Interviewer: A leucine lies amid lysines and glutamates on a helical face of our target, the archaeal UPF0147 protein DRO07_01565. The binder is a nanobody.

The target sequence is: MDEKIKKELKEALEIMQEIIDDRAVPRNIRKVVSDALEKINKGKPTTVDCSMAIYLLDDISNDINMPAYTRTSIWTAISRLESVKEHIKELE

The starting binder is: EVQLVESGGGVVQPGGSLRLSCAASEFTLRLWSMAWYRQAAGIERELIASIEIFGEIKYVDSVKGRFTISRDNSENTMYLQMNSLRAEDTGLYYCARLRITKGTALYWGQGTLVTVSS

Predicted structure:
């Protein structure tokens, strides 16, 4: 895996893992974030994998029960994943 | 409360085999970087095998070809298959959950003792 893509993925994954470990975040939100992480936590994620993770995160980003700081973290993770997807396209 | 419980240690002859288990609770083991460490008497713990967040597996040279790290997601358990054991493999074996970006251990088990002797 390309080093720049790897670095950006690690940043996104770290944000997502902090949400998963945050007991103040509702279980349904933590589950969806975990599912999104599973799409990209692999040796060579594709643009489709990234798009699926982004879709899952975007889908829950409007959940009324989510803490505001978690919503900000989700948008940051989405931003990182969009950059990853673009870098993968550049190498294709 | 994140917990890691090692088991499977024991006394074995040189050339023998053991399979260590690391049962995880309060987190999904597959989603994290995990590692096995060992500690011989009078020495600091050393990393011997790891499975990183992207599934990459690494071993130190002294165990390559003899030890195999694996995991069973349905059991939320990591394993270390140890073959062709030597006297210098004697020590206390720990599993650990690692930080994603730095690879340092955040959580440790209690350890399981492996003794390789005649």
């Amino acid at each position: 895996m390309d080093e720049k893509i790897k670095k950006e993925l690690k940043e996104a994954l770290e944000i997502m893992q902090e949400i998963i470990d945050d007991r103040a975040v509702p279980r349904n939100i933590r589950k969806v974030v975990s599912d999104a992480l599973e799409k990209i936590n692999k040796g060579k994620p594709t643009t489709v994998d990234c798009s699926m993770a982004i879709y899952l995160l975007d889908d829950i980003s409007n959940d009324i029960n989510m803490p505001a700081y978690t919503r900000t973290s989700i948008w940051t993770a989405i931003s990182r994943l969009e950059s990853v997807k673009e870098h993968i396209k550049e190498l294709e | 409360e994140v917990q890691l419980v090692e088991s499977g240690g024991g006394v074995v002859q040189p050339g023998g085999s053991l399979r260590l288990s690391c049962a995880a609770s309060e987190f999904t083991l597959r989603l994290w970087s995990m590692a096995w460490y060992r500690q011989a008497a009078g020495i600091e713990r050393e990393l011997i095998a790891s499975i990183e967040i992207f599934g990459e597996i690494k071993y130190v040279d002294s165990v390559k070809g003899r030890f195999t790290i694996s995991r069973d997601n349905s059991e939320n358990t990591m394993y270390l298959q140890m073959n062709s054991l030597r006297a210098e493999d004697t020590g206390l074996y720990y599993c650990a959950r690692l930080r994603i970006t730095k690879g340092t251990a955040l959580y440790w088990g209690q350890g399981t003792l492996v003794t390789v002797s005649s």

How do they meet?

Designer: Every structure and outcome here is a computed prediction, plausible but unmeasured. Numbering runs sequentially along each chain, which makes that leucine Leu13. The binder covers it with Ile53 and Phe54 of CDR2 and Ile100 of CDR3. In CDR1, Leu31 rests on target Leu37 and Glu38, and Trp32 on target Gln17. Binder Arg30 and Arg97 form salt bridges with target Glu38 and Asp21, respectively.

Interviewer: Does the binder edit p.Glu56Val reduce binding?

Designer: No, predicted binding holds. Glu56 in CDR2 only grazes target Lys6, and valine makes no lasting contact, so there seems little to lose in this design. Nearby contacts rearrange, and the start remains the running best.

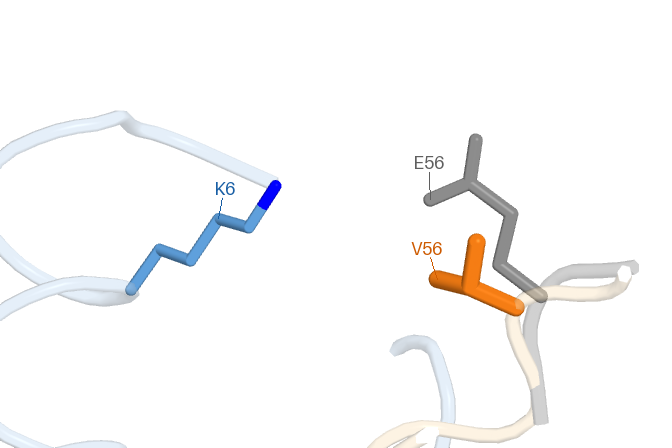
The p.Glu56Val edit near target Lys6, with the old side chain gray, the new one orange and target residues blue. Throughout, dashed lines are the polar contacts of just the one model drawn; the text follows the consensus of the predictions, so the two can differ.

Interviewer: Should I expect p.Ile100Val/p.Tyr107Lys to leave binding intact, or change it?

Designer: Change it for the better, by the prediction. Binder residue 100 moves from target Leu13 and Gln17 to Lys10 and Glu14, while residue 107 has no steady contact in either form. Binder Glu56 gains a salt bridge to target Lys6, Arg30 a backbone hydrogen bond to target Asn41, and Arg99 packing against target Glu14. Neither edit can take sole credit, and both enter the running best.

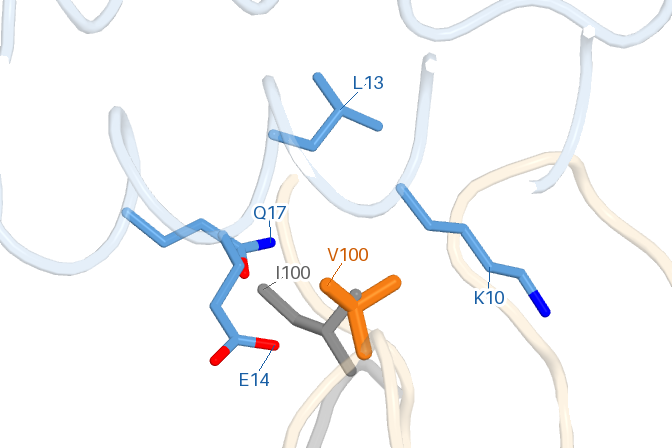
The p.Ile100Val edit with target Lys10, Leu13, Glu14 and Gln17.

Interviewer: Would the p.Leu31Ile/p.Arg99Gly mutant be a stronger or a weaker candidate?

Designer: Far weaker, the prediction suggests, with no reliable placement on the target. In the running best, binder Leu31 lies against target Leu37 and Glu38, and Arg99 in CDR3 pairs with target Glu14. Isoleucine branches closer to the backbone, while glycine removes the charge and adds flexibility. Either could be responsible.

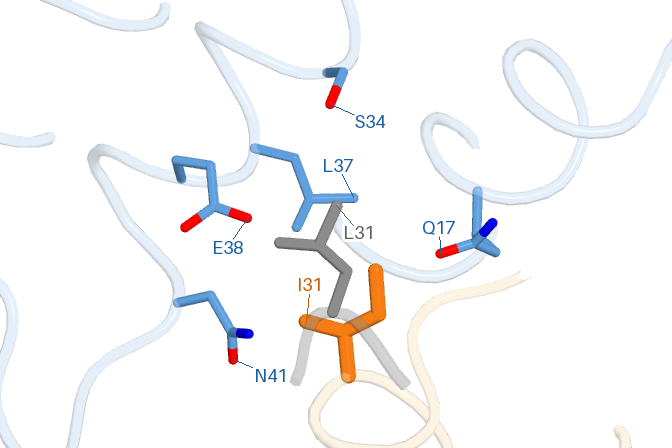
The p.Leu31Ile edit with target Gln17, Leu37 and Glu38.

Interviewer: Would p.Leu31His/p.Thr101Ser likely compromise the binder's hold?

Designer: Yes, severely in the model, which finds no convincing arrangement. Histidine would bring a polar ring to target Leu37. Thr101 in CDR3 touches target Lys10, Glu11 and Glu14 and hydrogen bonds to the last; serine keeps its hydroxyl but lacks its methyl. Both edits may cost nonpolar packing.

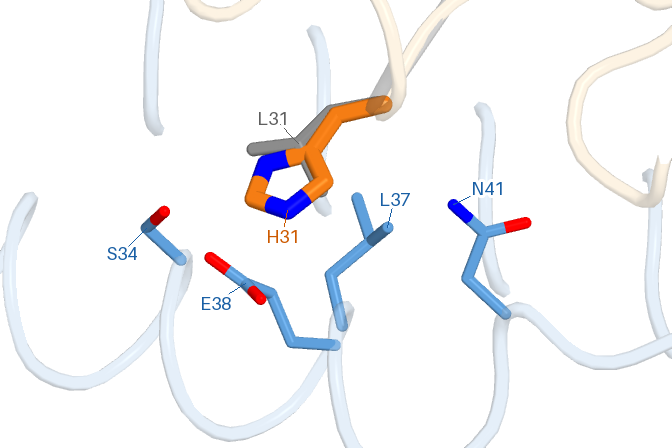
The p.Leu31His edit laid onto the earlier design's pose, with target Leu37, Glu38 and Asn41.

Interviewer: Should I expect p.Ile57Leu to boost binding?

Designer: Yes, a boost is predicted. Neither side chain at this CDR2 position keeps in touch with the target, so the contacts don't explain it. Leu57 joins the running best.

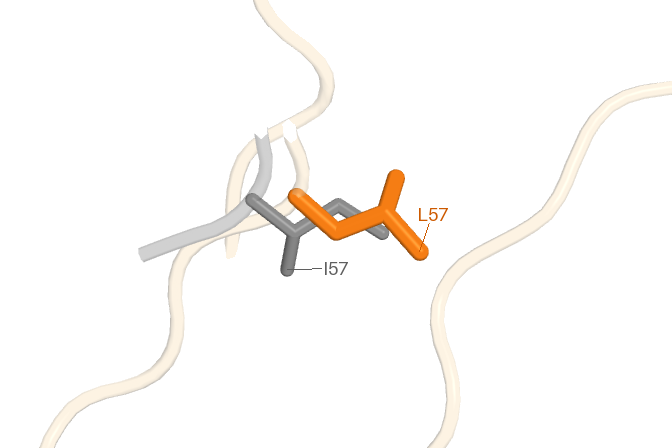
The p.Ile57Leu edit, with no target residue close enough to draw.

Interviewer: Does p.Ile53Lys/p.Arg97His reduce binding?

Designer: Yes, predicted binding falls sharply, and the binder's position becomes uncertain. Binder Ile53 sits on target Leu13 and Asn41, where lysine would bring a charge against a hydrophobic side chain. Histidine, shorter and mostly neutral, is unlikely to keep binder Arg97's salt bridge to target Asp21. The two effects can't be separated.

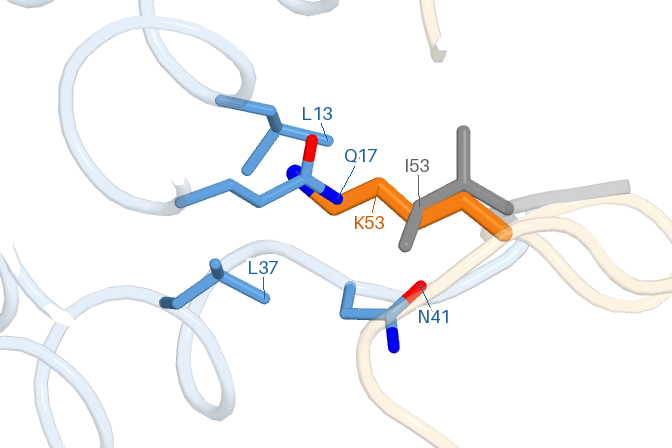
The p.Ile53Lys edit laid onto the earlier design's pose, with target Leu13, Leu37 and Asn41.

Interviewer: Should p.Trp32Leu leave binding intact, or change it?

Designer: Change it, much for the worse in the model. Binder Trp32 spans target Gln17 and Asp21, whereas leucine reaches only Gln17. The binder shifts: its Glu26 pairs with target Arg27, and its Phe27 meets target Arg30 and Lys31. Backbone hydrogen bonds to target Gln17 and Asn41 are lost, as is the salt bridge to target Lys6. The broad ring probably helps set the binder's orientation.

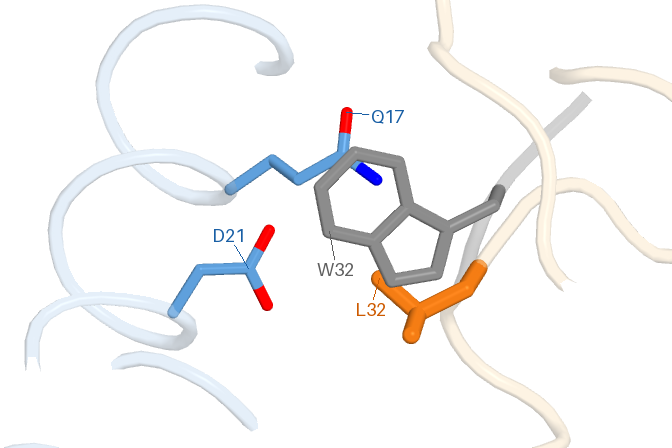
The p.Trp32Leu edit with target Gln17 and Asp21.

Interviewer: Would p.Arg99Leu/p.Thr101Ala make a stronger or a weaker candidate?

Designer: A much weaker one is predicted, and no dependable complex emerges. Binder Arg99 and Thr101 both grip target Glu14, one with a salt bridge and the other with hydrogen bonds. Removing the charge and the hydroxyl together plausibly leaves that carboxylate short of polar partners.

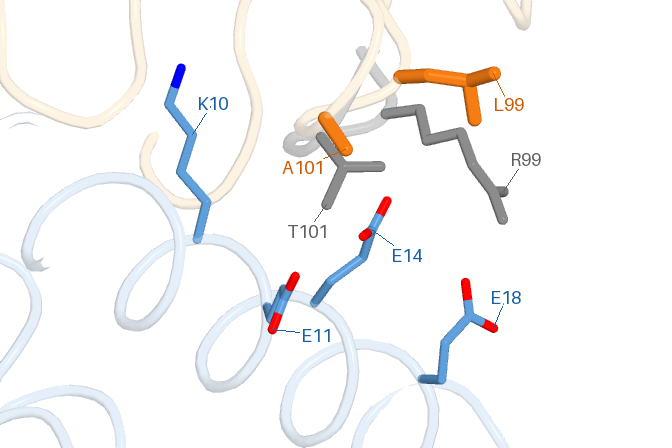
The p.Arg99Leu/p.Thr101Ala edits with target Lys10, Glu11, Glu14 and Glu18.

Interviewer: Would p.Trp32Tyr likely compromise the hold?

Designer: Unlikely; the modelled hold stays about the same. Tyrosine still rests on target Gln17 and replaces packing against target Asp21 with a hydrogen bond, apparently a fair exchange. The running best keeps tryptophan.

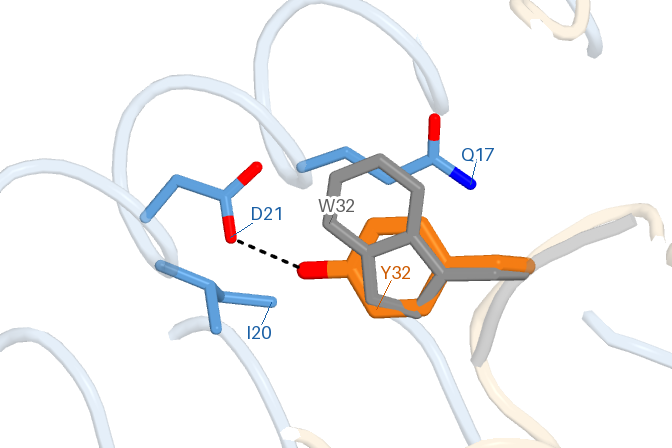
The p.Trp32Tyr edit with target Gln17, Ile20 and Asp21.

Interviewer: Should I expect a boost from p.Trp32Phe?

Designer: No, expect a decline. Phenylalanine keeps target Gln17 but loses Asp21 here. It has neither tryptophan's breadth nor tyrosine's hydroxyl, which suggests that an aromatic ring alone does only part of the job.

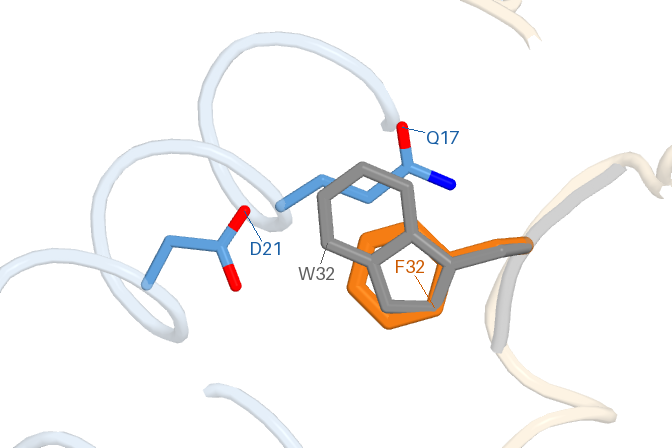
The p.Trp32Phe edit with target Gln17 and Asp21.

Interviewer: Does p.Phe54Tyr reduce binding?

Designer: Yes, drastically in the prediction, which leaves the binder without a clear seat. Its Phe54 nestles among target Met1, Leu9, Leu13, Lys6, Lys10 and Lys42, with a backbone hydrogen bond to target Asn41. Lysines have long carbon stems, so this pocket is probably more nonpolar than its charges imply. An added hydroxyl may lack room or a partner there.

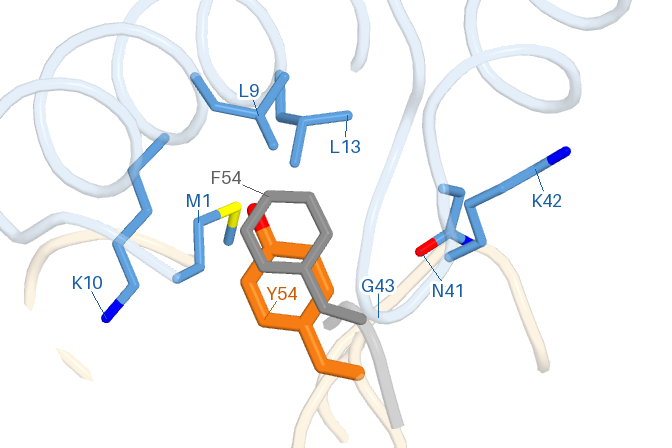
The p.Phe54Tyr edit with target Met1, Leu9, Lys10, Leu13, Asn41 and Lys42.

Interviewer: Should I expect p.Lys102Ser to leave binding intact, or change it?

Designer: Expect a change for the better. This CDR3 position makes no stable contact before or after, so the contacts offer no explanation. Ser102 is carried into the running best.

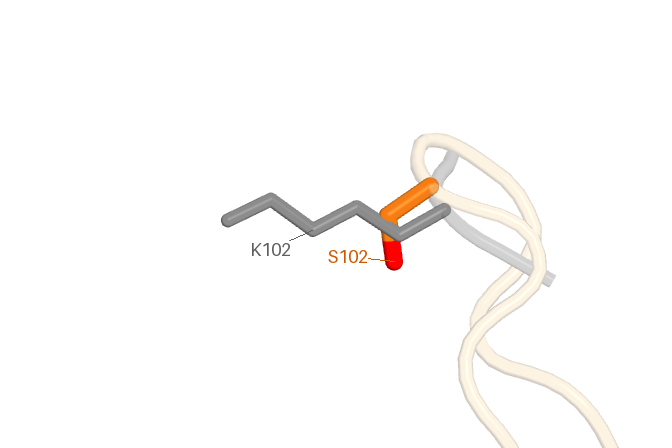
The p.Lys102Ser edit, with no target residue near enough to show.

Interviewer: Would the p.Trp32Phe/p.Gly103Gln mutant be stronger or weaker?

Designer: Weaker, as modelled. Binder residue 103 in CDR3 has no lasting contact either way. The decline matches that of p.Trp32Phe alone, yet this time the ring touches both target Gln17 and Asp21. Merely reaching that aspartate therefore seems insufficient, although a contribution from the glutamine can't be excluded.

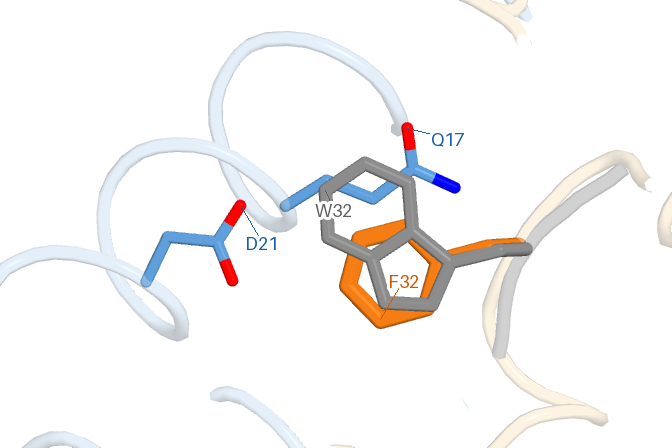
The p.Trp32Phe edit beside target Gln17 and Asp21.

Interviewer: With binder Ser102 in place, would p.Trp32Tyr compromise the hold?

Designer: Probably not; the predicted hold is again about level. Tyrosine lies on target Gln17 and hydrogen bonds to target Asp21, supporting the idea that this spot suits a ring with a polar group. Tryptophan stays in the running best.

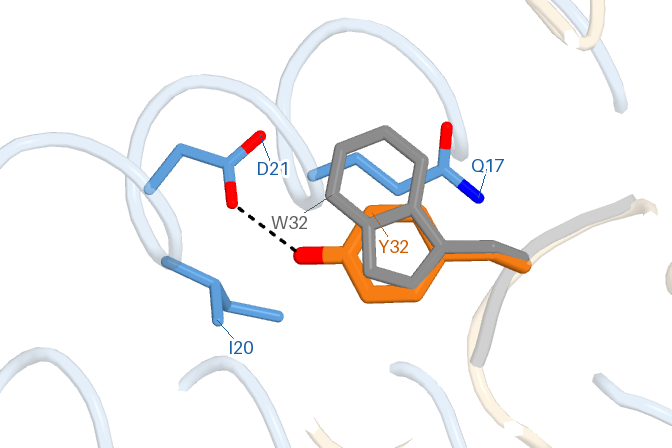
The p.Trp32Tyr edit beside target Gln17, Ile20 and Asp21.

Interviewer: Should I expect p.Glu52Asp/p.Val100Ile to boost binding?

Designer: No, expect a steep decline, with no trustworthy pose. Binder Val100 fits against target Lys10, Glu14 and Gln17, and isoleucine adds bulk there. Yet the starting design accommodates isoleucine, so crowding is an uncertain explanation. Glu52 in CDR2 has no steady target contact, but shortening it might disturb the loop.

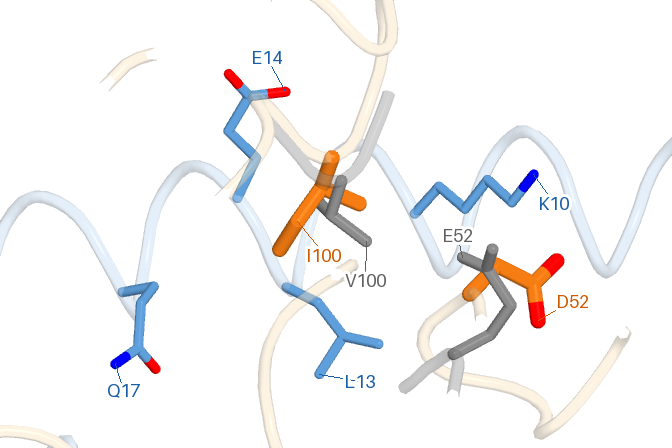
The p.Glu52Asp/p.Val100Ile edits with target Lys10, Leu13, Glu14 and Gln17.

Interviewer: Does p.Leu31Ile/p.Glu56Arg reduce binding?

Designer: Yes, computed binding drops greatly. Binder Ile31 keeps target Leu37 and the backbone hydrogen bond to target Gln17, but trades target Glu38 for Ile20. Binder Arg56 puts a positive charge beside target Lys6, likely turning attraction into repulsion. Binder Arg30 also loses its backbone bond to target Asn41, and Arg99 its packing on target Glu14. Both mutants containing p.Leu31Ile fare badly, so the charge reversal can't take all the blame.

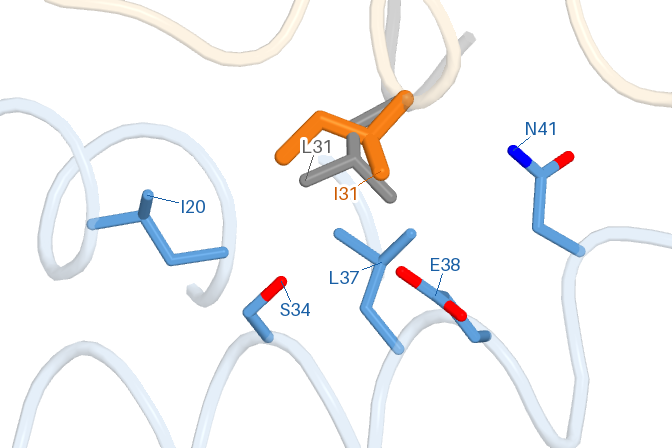
The p.Leu31Ile edit with target Ile20, Leu37 and Glu38.

Interviewer: Should p.Leu31Tyr/p.Trp32Tyr leave binding intact, or change it?

Designer: The predicted change is far for the worse. Binder Tyr32 makes its familiar hydrogen bond to target Asp21 and is neutral alone, which points to Tyr31 or the combination. Yet Tyr31 keeps leucine's contacts, adds target Ser34 and hydrogen bonds to target Glu38. The contacts don't account for the loss, though the larger ring may fit with strain.

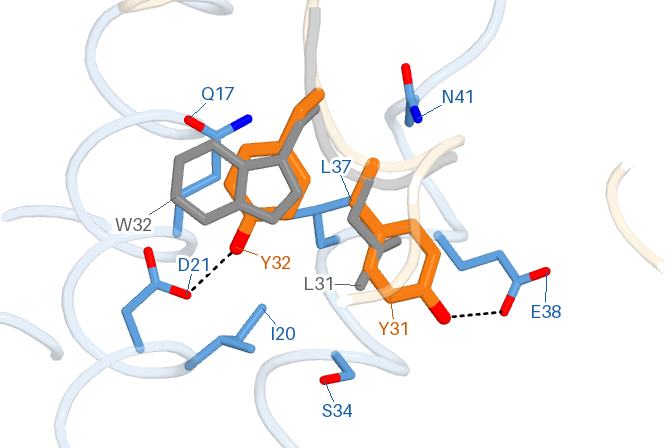
The p.Leu31Tyr/p.Trp32Tyr edits with target Gln17, Asp21, Ser34, Leu37 and Glu38.

Interviewer: Would p.Leu31Asn/p.Val100Leu be a stronger or a weaker candidate?

Designer: Far weaker, going by the prediction. Binder Asn31 hydrogen bonds to target Glu38 and Asn41, but sets a polar amide against target Leu37. Binder Leu100 swaps target Lys10 for Leu13 and adds a backbone hydrogen bond to target Glu14. Meanwhile, binder Ile53, Glu56 and Thr101 lose their respective contacts with target Leu13, Lys6 and Lys10. The new bonds apparently don't repay the disruption, whichever edit causes it.

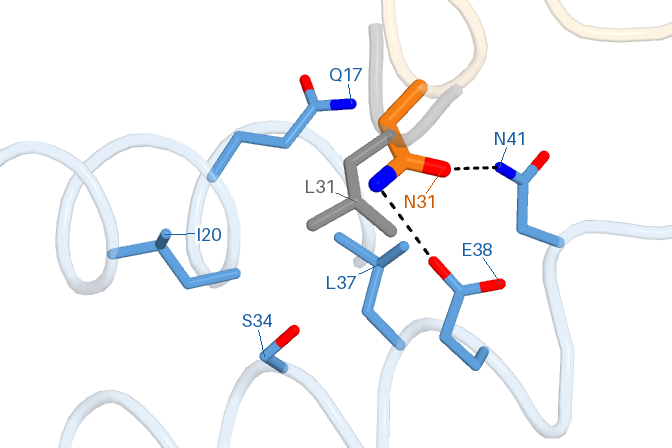
The p.Leu31Asn edit with target Gln17, Leu37, Glu38 and Asn41.

Interviewer: Which design comes out best overall?

Designer: The p.Ile57Leu/p.Ile100Val/p.Lys102Ser/p.Tyr107Lys mutant, which is predicted to bind far better than the start and has a confidently modelled interface.

Its sequence is: EVQLVESGGGVVQPGGSLRLSCAASEFTLRLWSMAWYRQAAGIERELIASIEIFGELKYVDSVKGRFTISRDNSENTMYLQMNSLRAEDTGLYYCARLRVTSGTALKWGQGTLVTVSS

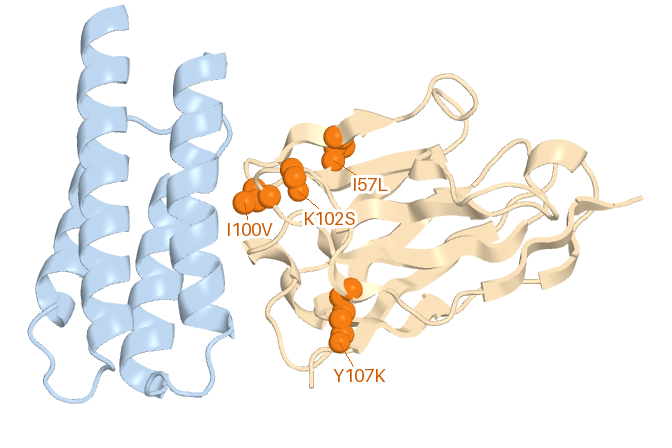
The whole final complex, with the target pale blue, the binder pale orange and side chains that differ from the start as orange spheres.

Interviewer: What does this target want from a binder?

Designer: The predictions favor closely fitted nonpolar side chains: binder Phe54 in the pocket by target Leu9 and Leu13, Ile53 on target Leu13, Leu31 on target Leu37, and a compact Val100 between target Lys10 and Gln17. At binder position 32, they favor tryptophan or tyrosine spanning target Gln17 and Asp21.

Around that core, they favor complementary polar partners: binder Arg30 for target Glu38, Glu56 for target Lys6, Arg97 for target Asp21, and Arg99 with Thr101 for target Glu14. Binder Leu57 and Ser102 help without steady contact.

They disfavor tyrosine at binder position 54 and leucine or phenylalanine at 32. Less certainly, since the evidence comes from paired edits, they argue against replacing binder Leu31, enlarging Val100, putting positive charge at 53 or 56, or removing the partners of target Glu14 and Asp21.